# Varying a nanobody against a transport-associated OB domain

The target is a transport-associated OB type 1 domain-containing protein from a Campylobacterota bacterium.

Target sequence: MNLLKTQLKSITTQKDLKIMEVVFDNETLYMILLELPINLNINDSVTLGIKPLHIAISKNFHVDTSFLNQIKVSVIAIEVGELLTAIEGVVNGVILQSVITTKAYYRLGINIGDTVIMLLPASELFIV

Starting nanobody, numbered sequentially along the chain: QVQLVESGGGLVQPGRSLRLSCAASGYDLSFYSRAWYRQAPGKQRELVASITPFGRTNYADSVKGRFTISRDNGKNTVYLQMNSLKPEDTAVYYCNVERRDYWGQGTQVTVSS

All structures and changes in binding here are predicted, not measured.

## The three binding loops

Does Phe31Gln+Tyr32Leu+Arg99Tyr damage binding? The binder's Phe31 rests against target Leu53, Leu84 and Val99, its Tyr32 meets target Met1, Pro52 and Gln97, and its Arg99 forms a salt bridge with target Glu88. Predicted binding does suffer, and the variant cannot be placed reliably. Losing the CDR1 rings, the charge pair or both could be responsible.

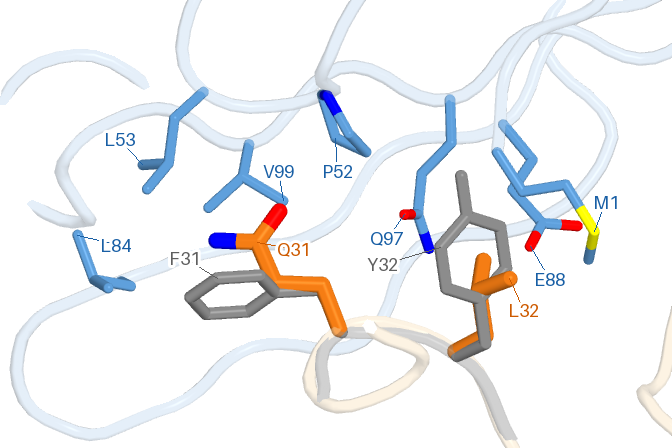
Phe31Gln+Tyr32Leu laid onto the earlier pose, with old side chains gray, new ones orange, and target residues, including Met1, Leu53 and Leu84, blue. Throughout, dashed lines are the polar contacts of just the one model drawn; the text goes by what most predictions agree on, which may be fewer bonds.

How would the binder fare with Tyr27Leu+Phe54Thr+Tyr102Asp? Its Tyr27 touches target Met1, Phe54 lies over target Glu79, Val80, Gly81 and Leu84, and Tyr102 grazes target Met1 and Leu3. It is expected to do worse than the parent sequence, the best design so far. No dependable pose emerges, perhaps because replacing these rings removes too much packing surface.

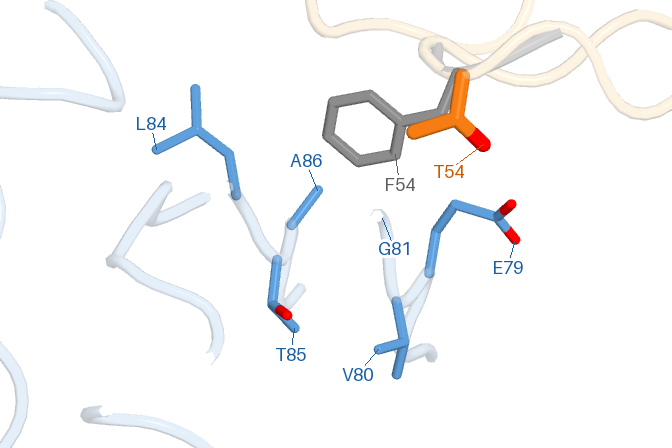
Phe54Thr laid onto the earlier pose, beside target Glu79, Val80, Gly81 and Leu84.

Does Arg99His+Arg100Met help or hurt? Both CDR3 arginines pair with target Glu88, and Arg100 also leans on target Ile95. The prediction is that it hurts, leaving the binder's placement uncertain. Neither replacement is reliably charged, so the target's carboxylate probably loses its positive partners.

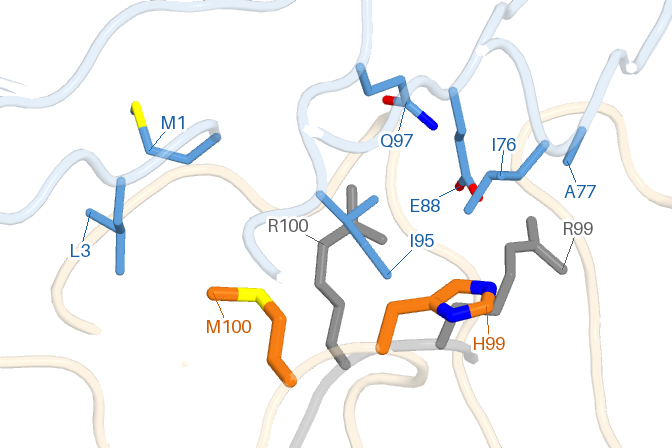
Arg99His+Arg100Met near target Glu88 and Ile95.

With Pro53Arg, is binding tightened or loosened? The binder's Pro53, in CDR2, only brushes target Glu79. Binding is tightened in the model, and this variant becomes the parent sequence. Arg53 forms salt bridges with target Glu79 and Glu88, lies against target Ala86 and Gln97, and hydrogen-bonds to the latter. A long, positive side chain seems well suited to spanning these acids. Elsewhere, binder Tyr27 gains contact with target Asn2, while binder Tyr32 gives up some contacts.

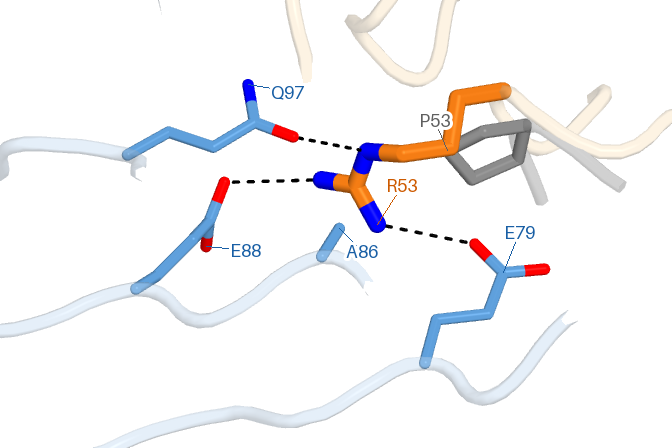
Pro53Arg among target Glu79, Ala86, Glu88 and Gln97.

How does Phe31Asn look for binding? The binder's ring sits on the hydrophobic patch of target Leu53, Leu84 and Val99. The outlook is poor: computed binding deteriorates sharply, with no trustworthy pose. A small polar amide is presumably a bad match for those greasy side chains.

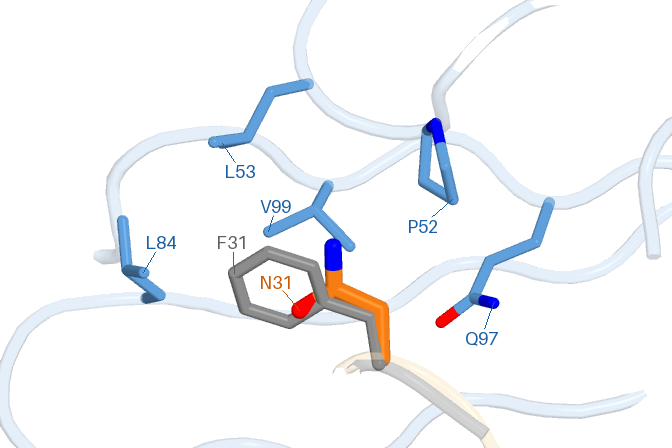
Phe31Asn laid onto the earlier pose, facing target Leu53, Leu84 and Val99.

Which binds more strongly, Gly55Gln or the parent sequence? The binder's Gly55 has no lasting contact with the target. The parent sequence is predicted to be far stronger, and the variant finds no clear placement. Contacts do not explain this, though the loop in its present form may need glycine's backbone freedom.

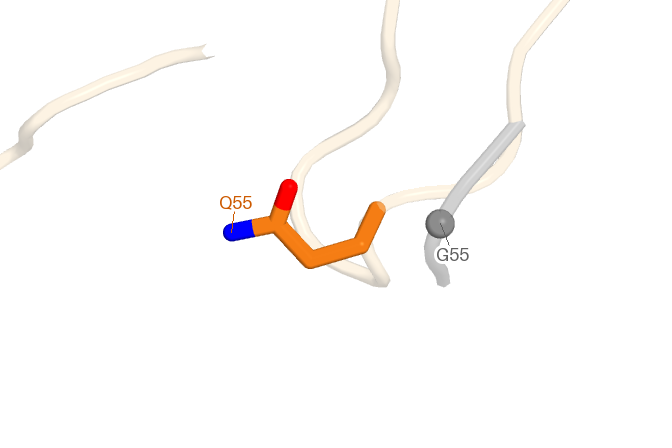
Gly55Gln, with no target residue close enough to draw.

## CDR3 and the target's Glu88 region

Does Gly26Asn+Arg100Gly weaken binding? The binder's Gly26 skims target Val128, while its Arg100 engages target Glu88 and Ile95. It does, according to the prediction. The binder adopts a different pose, in which Asn26 has no stable partner and Gly100 just reaches target Lys51. Losing the arginine may release an anchor, although this step cannot separate the two substitutions.

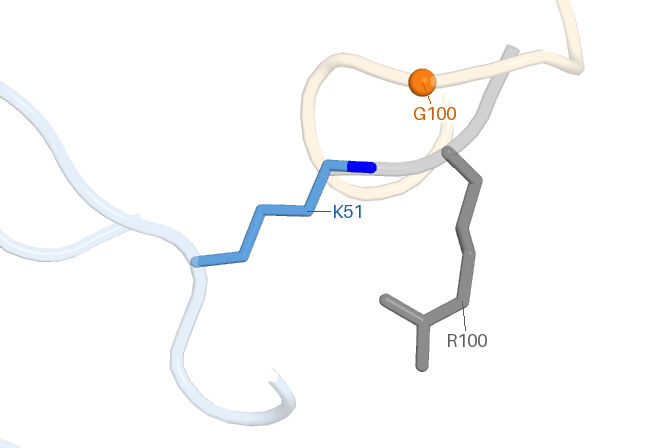
Arg100Gly near target Lys51, with the old binder laid onto the new pose.

Were the binder to carry Thr52Pro+Arg100His, how would it fare? Its Thr52 hydrogen-bonds to target Glu79, and its Arg100 pairs with target Glu88. It is expected to be on par with the parent sequence, which stays in place. His100 hydrogen-bonds to target Glu88 and the Met1 backbone, and touches target Ile95. Pro52 hardly reaches target Glu79 and binder Arg56 loses its salt bridge there, but binder Arg53 adds contacts with that acid. The gains and losses seem to cancel.

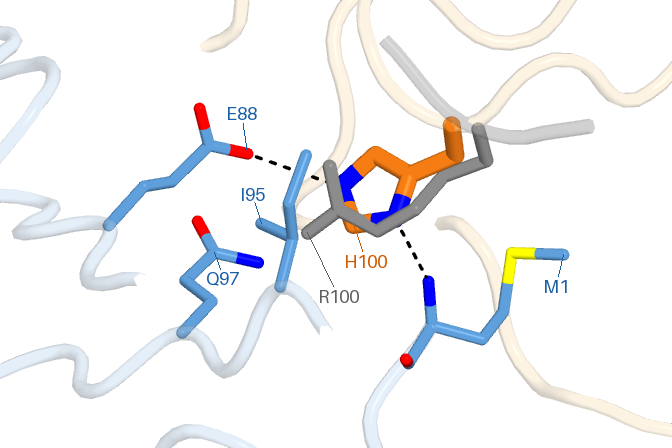
Arg100His beside target Met1, Glu88 and Ile95.

Is Arg53Trp+Arg100Leu a help or a hindrance? The binder's Arg53 bridges target Glu79 and Glu88, and its Arg100 also pairs with the latter. Predicted binding is badly hurt, and no convincing complex forms. Hydrophobic replacements probably leave this acidic surface short of partners.

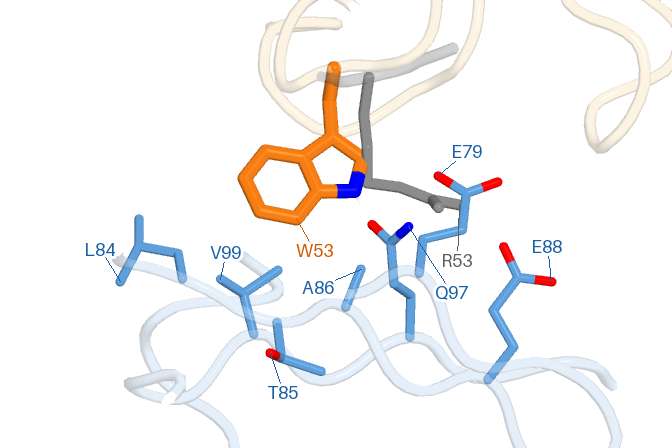
Arg53Trp among target Glu79, Ala86, Glu88 and Gln97.

Does Thr52Pro+Arg100His+Tyr102Leu tighten or loosen binding? The binder's Thr52 meets target Glu79, Arg100 meets target Glu88 and Ile95, and Tyr102 now rests on target Met1 and Leu3. Modelled binding tightens, and all three substitutions enter the parent sequence. Pro52 and His100 make the contacts they made as a pair, while Leu102 touches only target Met1. Since that pair was neutral, Tyr102Leu appears to tip the balance in this background, though its own contacts do not show why.

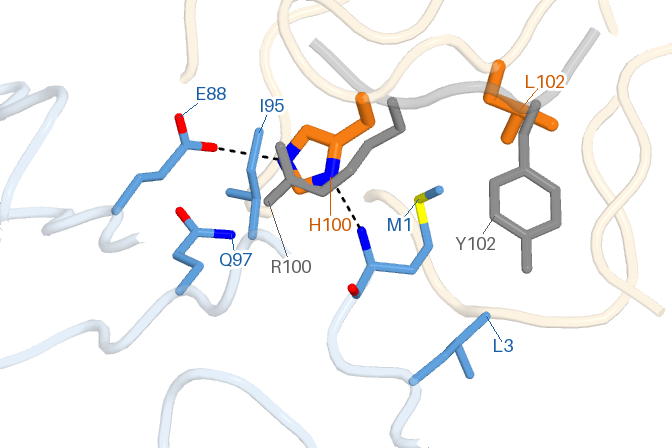
Arg100His+Tyr102Leu near target Met1, Leu3, Glu88 and Ile95.

## CDR1 and the target's N-terminus

What is the outlook for Tyr27Asp? The binder's Tyr27 lies along target Met1, Asn2 and Leu3, and hydrogen-bonds to the target backbone at Asn2 and Ile50. Computed binding deteriorates. Asp27 reaches only target Met1, bonding to its backbone, while binder His100 loses its own bond there. Aspartate is probably too short and polar to cover the same surface.

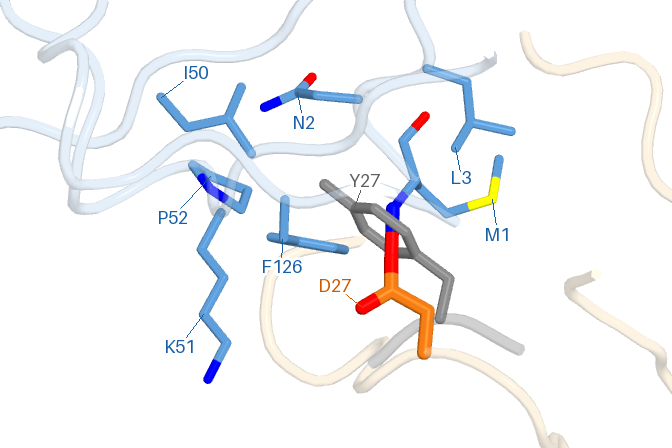
Tyr27Asp beside target Met1, Asn2, Leu3 and Ile50.

Which holds the target better, Tyr32Thr+Arg99Lys or the parent sequence? The binder's Tyr32 contacts target Met1, Asn2, Pro52 and Gln97, while its Arg99 touches target Ala77 and pairs with target Glu88. The parent sequence wins by a wide predicted margin, and the variant's pose is unresolved. Lysine preserves the charge, so the cost may lie in the missing ring, arginine's hydrogen-bonding geometry, or both.

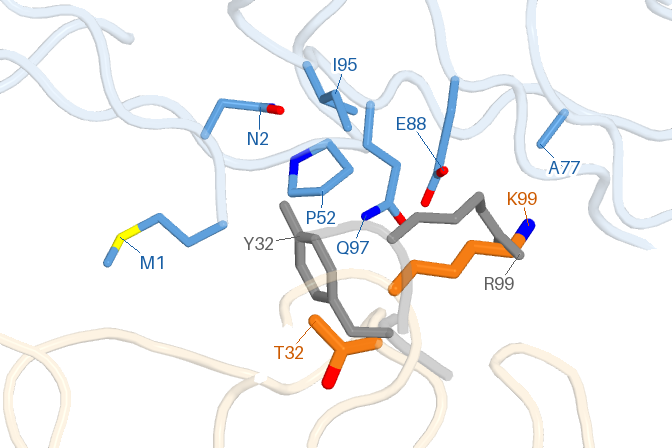
Tyr32Thr+Arg99Lys near target Met1, Pro52, Ala77 and Glu88.

Does Tyr27Leu+Phe54Trp+Leu102Phe harm binding? The binder's Tyr27 covers the target's N-terminus, Phe54 lies over target Glu79, Gly81 and Leu84 through Ala86, and Leu102 touches target Met1. Binding is indeed predicted to suffer. Trp54 keeps the old ring's contacts and adds a hydrogen bond to the backbone of target Glu79, but Leu27 retains only target Met1, and Phe102 has no consistent contact. Losses around the N-terminus plausibly outweigh anything tryptophan offers.

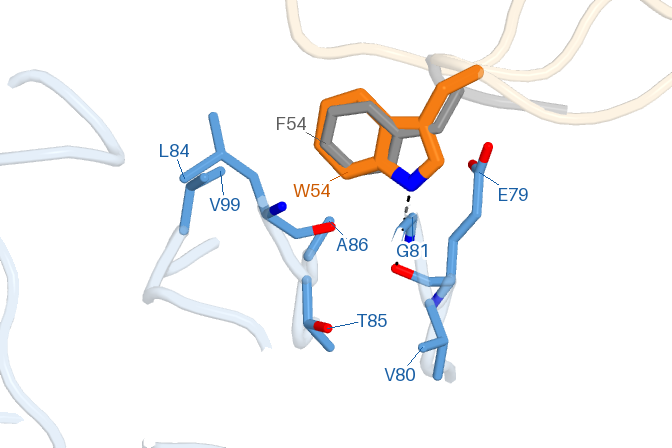
Phe54Trp against target Glu79, Gly81, Leu84, Thr85 and Ala86.

## Across the target face, from Glu79 to Met1

How would a binder carrying Gly55Gln+His100Tyr compare? The backbone of its Gly55 now hydrogen-bonds to target Glu79, and its His100 contacts target Met1, Glu88 and Ile95. It is expected to bind better, and both substitutions join the parent sequence. Gln55 keeps the backbone bond, rests against target Glu79 and hydrogen-bonds to the backbone of target Val80. Tyr100 lies against target Met1, Glu88 and Ile95, still hydrogen-bonding to the acid.

Gly55Gln alone was strongly unfavorable earlier. Pro52 may since have reshaped the loop to accept it, or Tyr100 may offset its cost, so neither substitution can claim the gain alone.

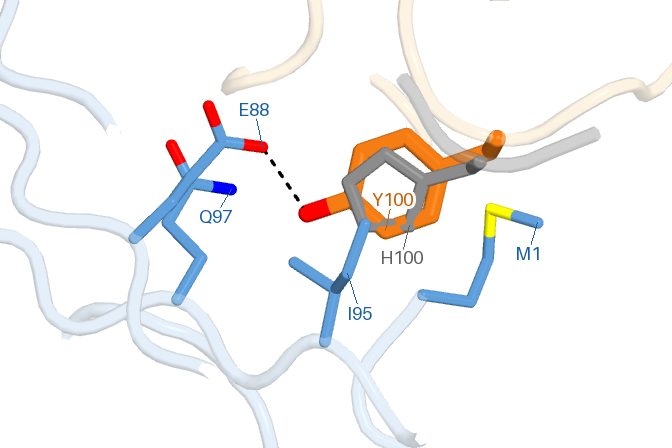
His100Tyr among target Met1, Glu88 and Ile95.

Does Tyr27Pro+Val97Thr help or hurt? The binder's Tyr27 now touches target Phe126 as well as the N-terminal residues and Ile50, while its Val97 only grazes target Met1. It hurts severely in the prediction, with no credible pose. Proline removes the aromatic ring and constrains the backbone, making it the likelier cause, though Thr97 may contribute.

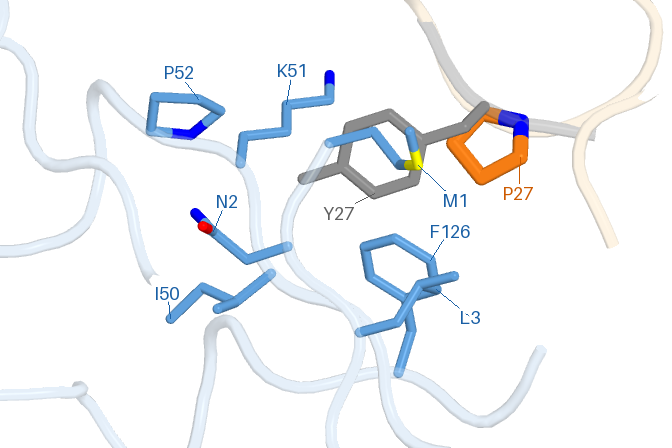
Tyr27Pro near target Met1, Asn2, Leu3, Ile50 and Phe126.

With Tyr100Ile, does the grip tighten or loosen? The binder's Tyr100 spans target Met1, Glu88 and Ile95. Modelled binding loosens greatly. Ile100 touches only target Met1, and binder Tyr32 loses contact with target Gln97. Hydrophobicity alone seems insufficient here, as isoleucine lacks both tyrosine's reach and a hydrogen-bond donor for the acid.

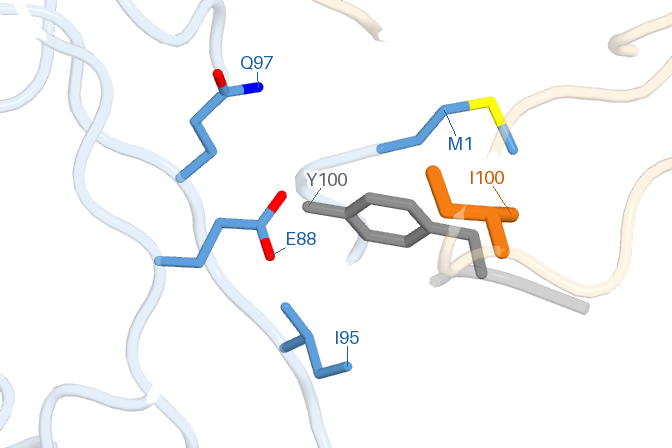
Tyr100Ile beside target Met1, Glu88 and Ile95.

## The whole interface

The best design carries Thr52Pro+Pro53Arg+Gly55Gln+Arg100Tyr+Tyr102Leu. It is predicted to bind far better than the starting nanobody, with moderate confidence in the modelled interface.

Final sequence: QVQLVESGGGLVQPGRSLRLSCAASGYDLSFYSRAWYRQAPGKQRELVASIPRFQRTNYADSVKGRFTISRDNGKNTVYLQMNSLKPEDTAVYYCNVERYDLWGQGTQVTVSS

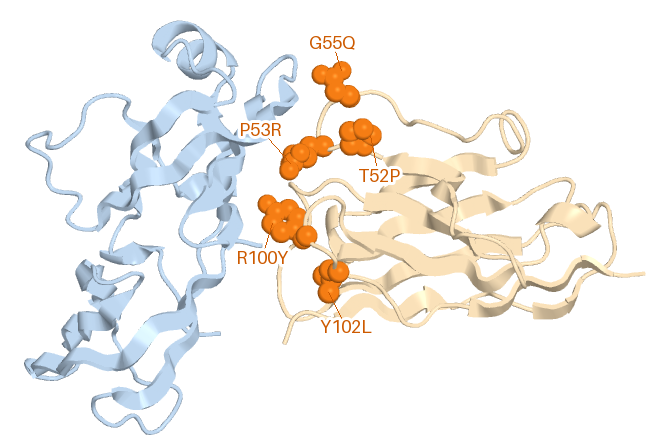
The final complex, with the target pale blue, the binder pale orange and side chains that differ from the start as orange spheres.

The predictions favor a binder that combines aromatic packing with well-placed positive charge. In CDR1, that means Tyr27 along the target's N-terminus and Phe31 on target Leu53, Leu84 and Val99. In CDR2, it means Arg53 reaching between target Glu79 and Glu88. Binder Tyr32, Phe54 and Arg99 also carry the modelled interface, although they were only replaced alongside other residues.

Binder position 100 does best with a side chain that can hydrogen-bond to target Glu88 while covering target Ile95, as arginine, histidine and tyrosine do. Leucine is favored over tyrosine at binder position 102 alongside Pro52 and His100, and Gln55 is supported only in the final combination.

The predictions argue against shrinking the CDR1 rings, removing the positive charges at binder positions 53 and 99, and offering target Glu88 a purely hydrophobic side chain in place of a polar partner.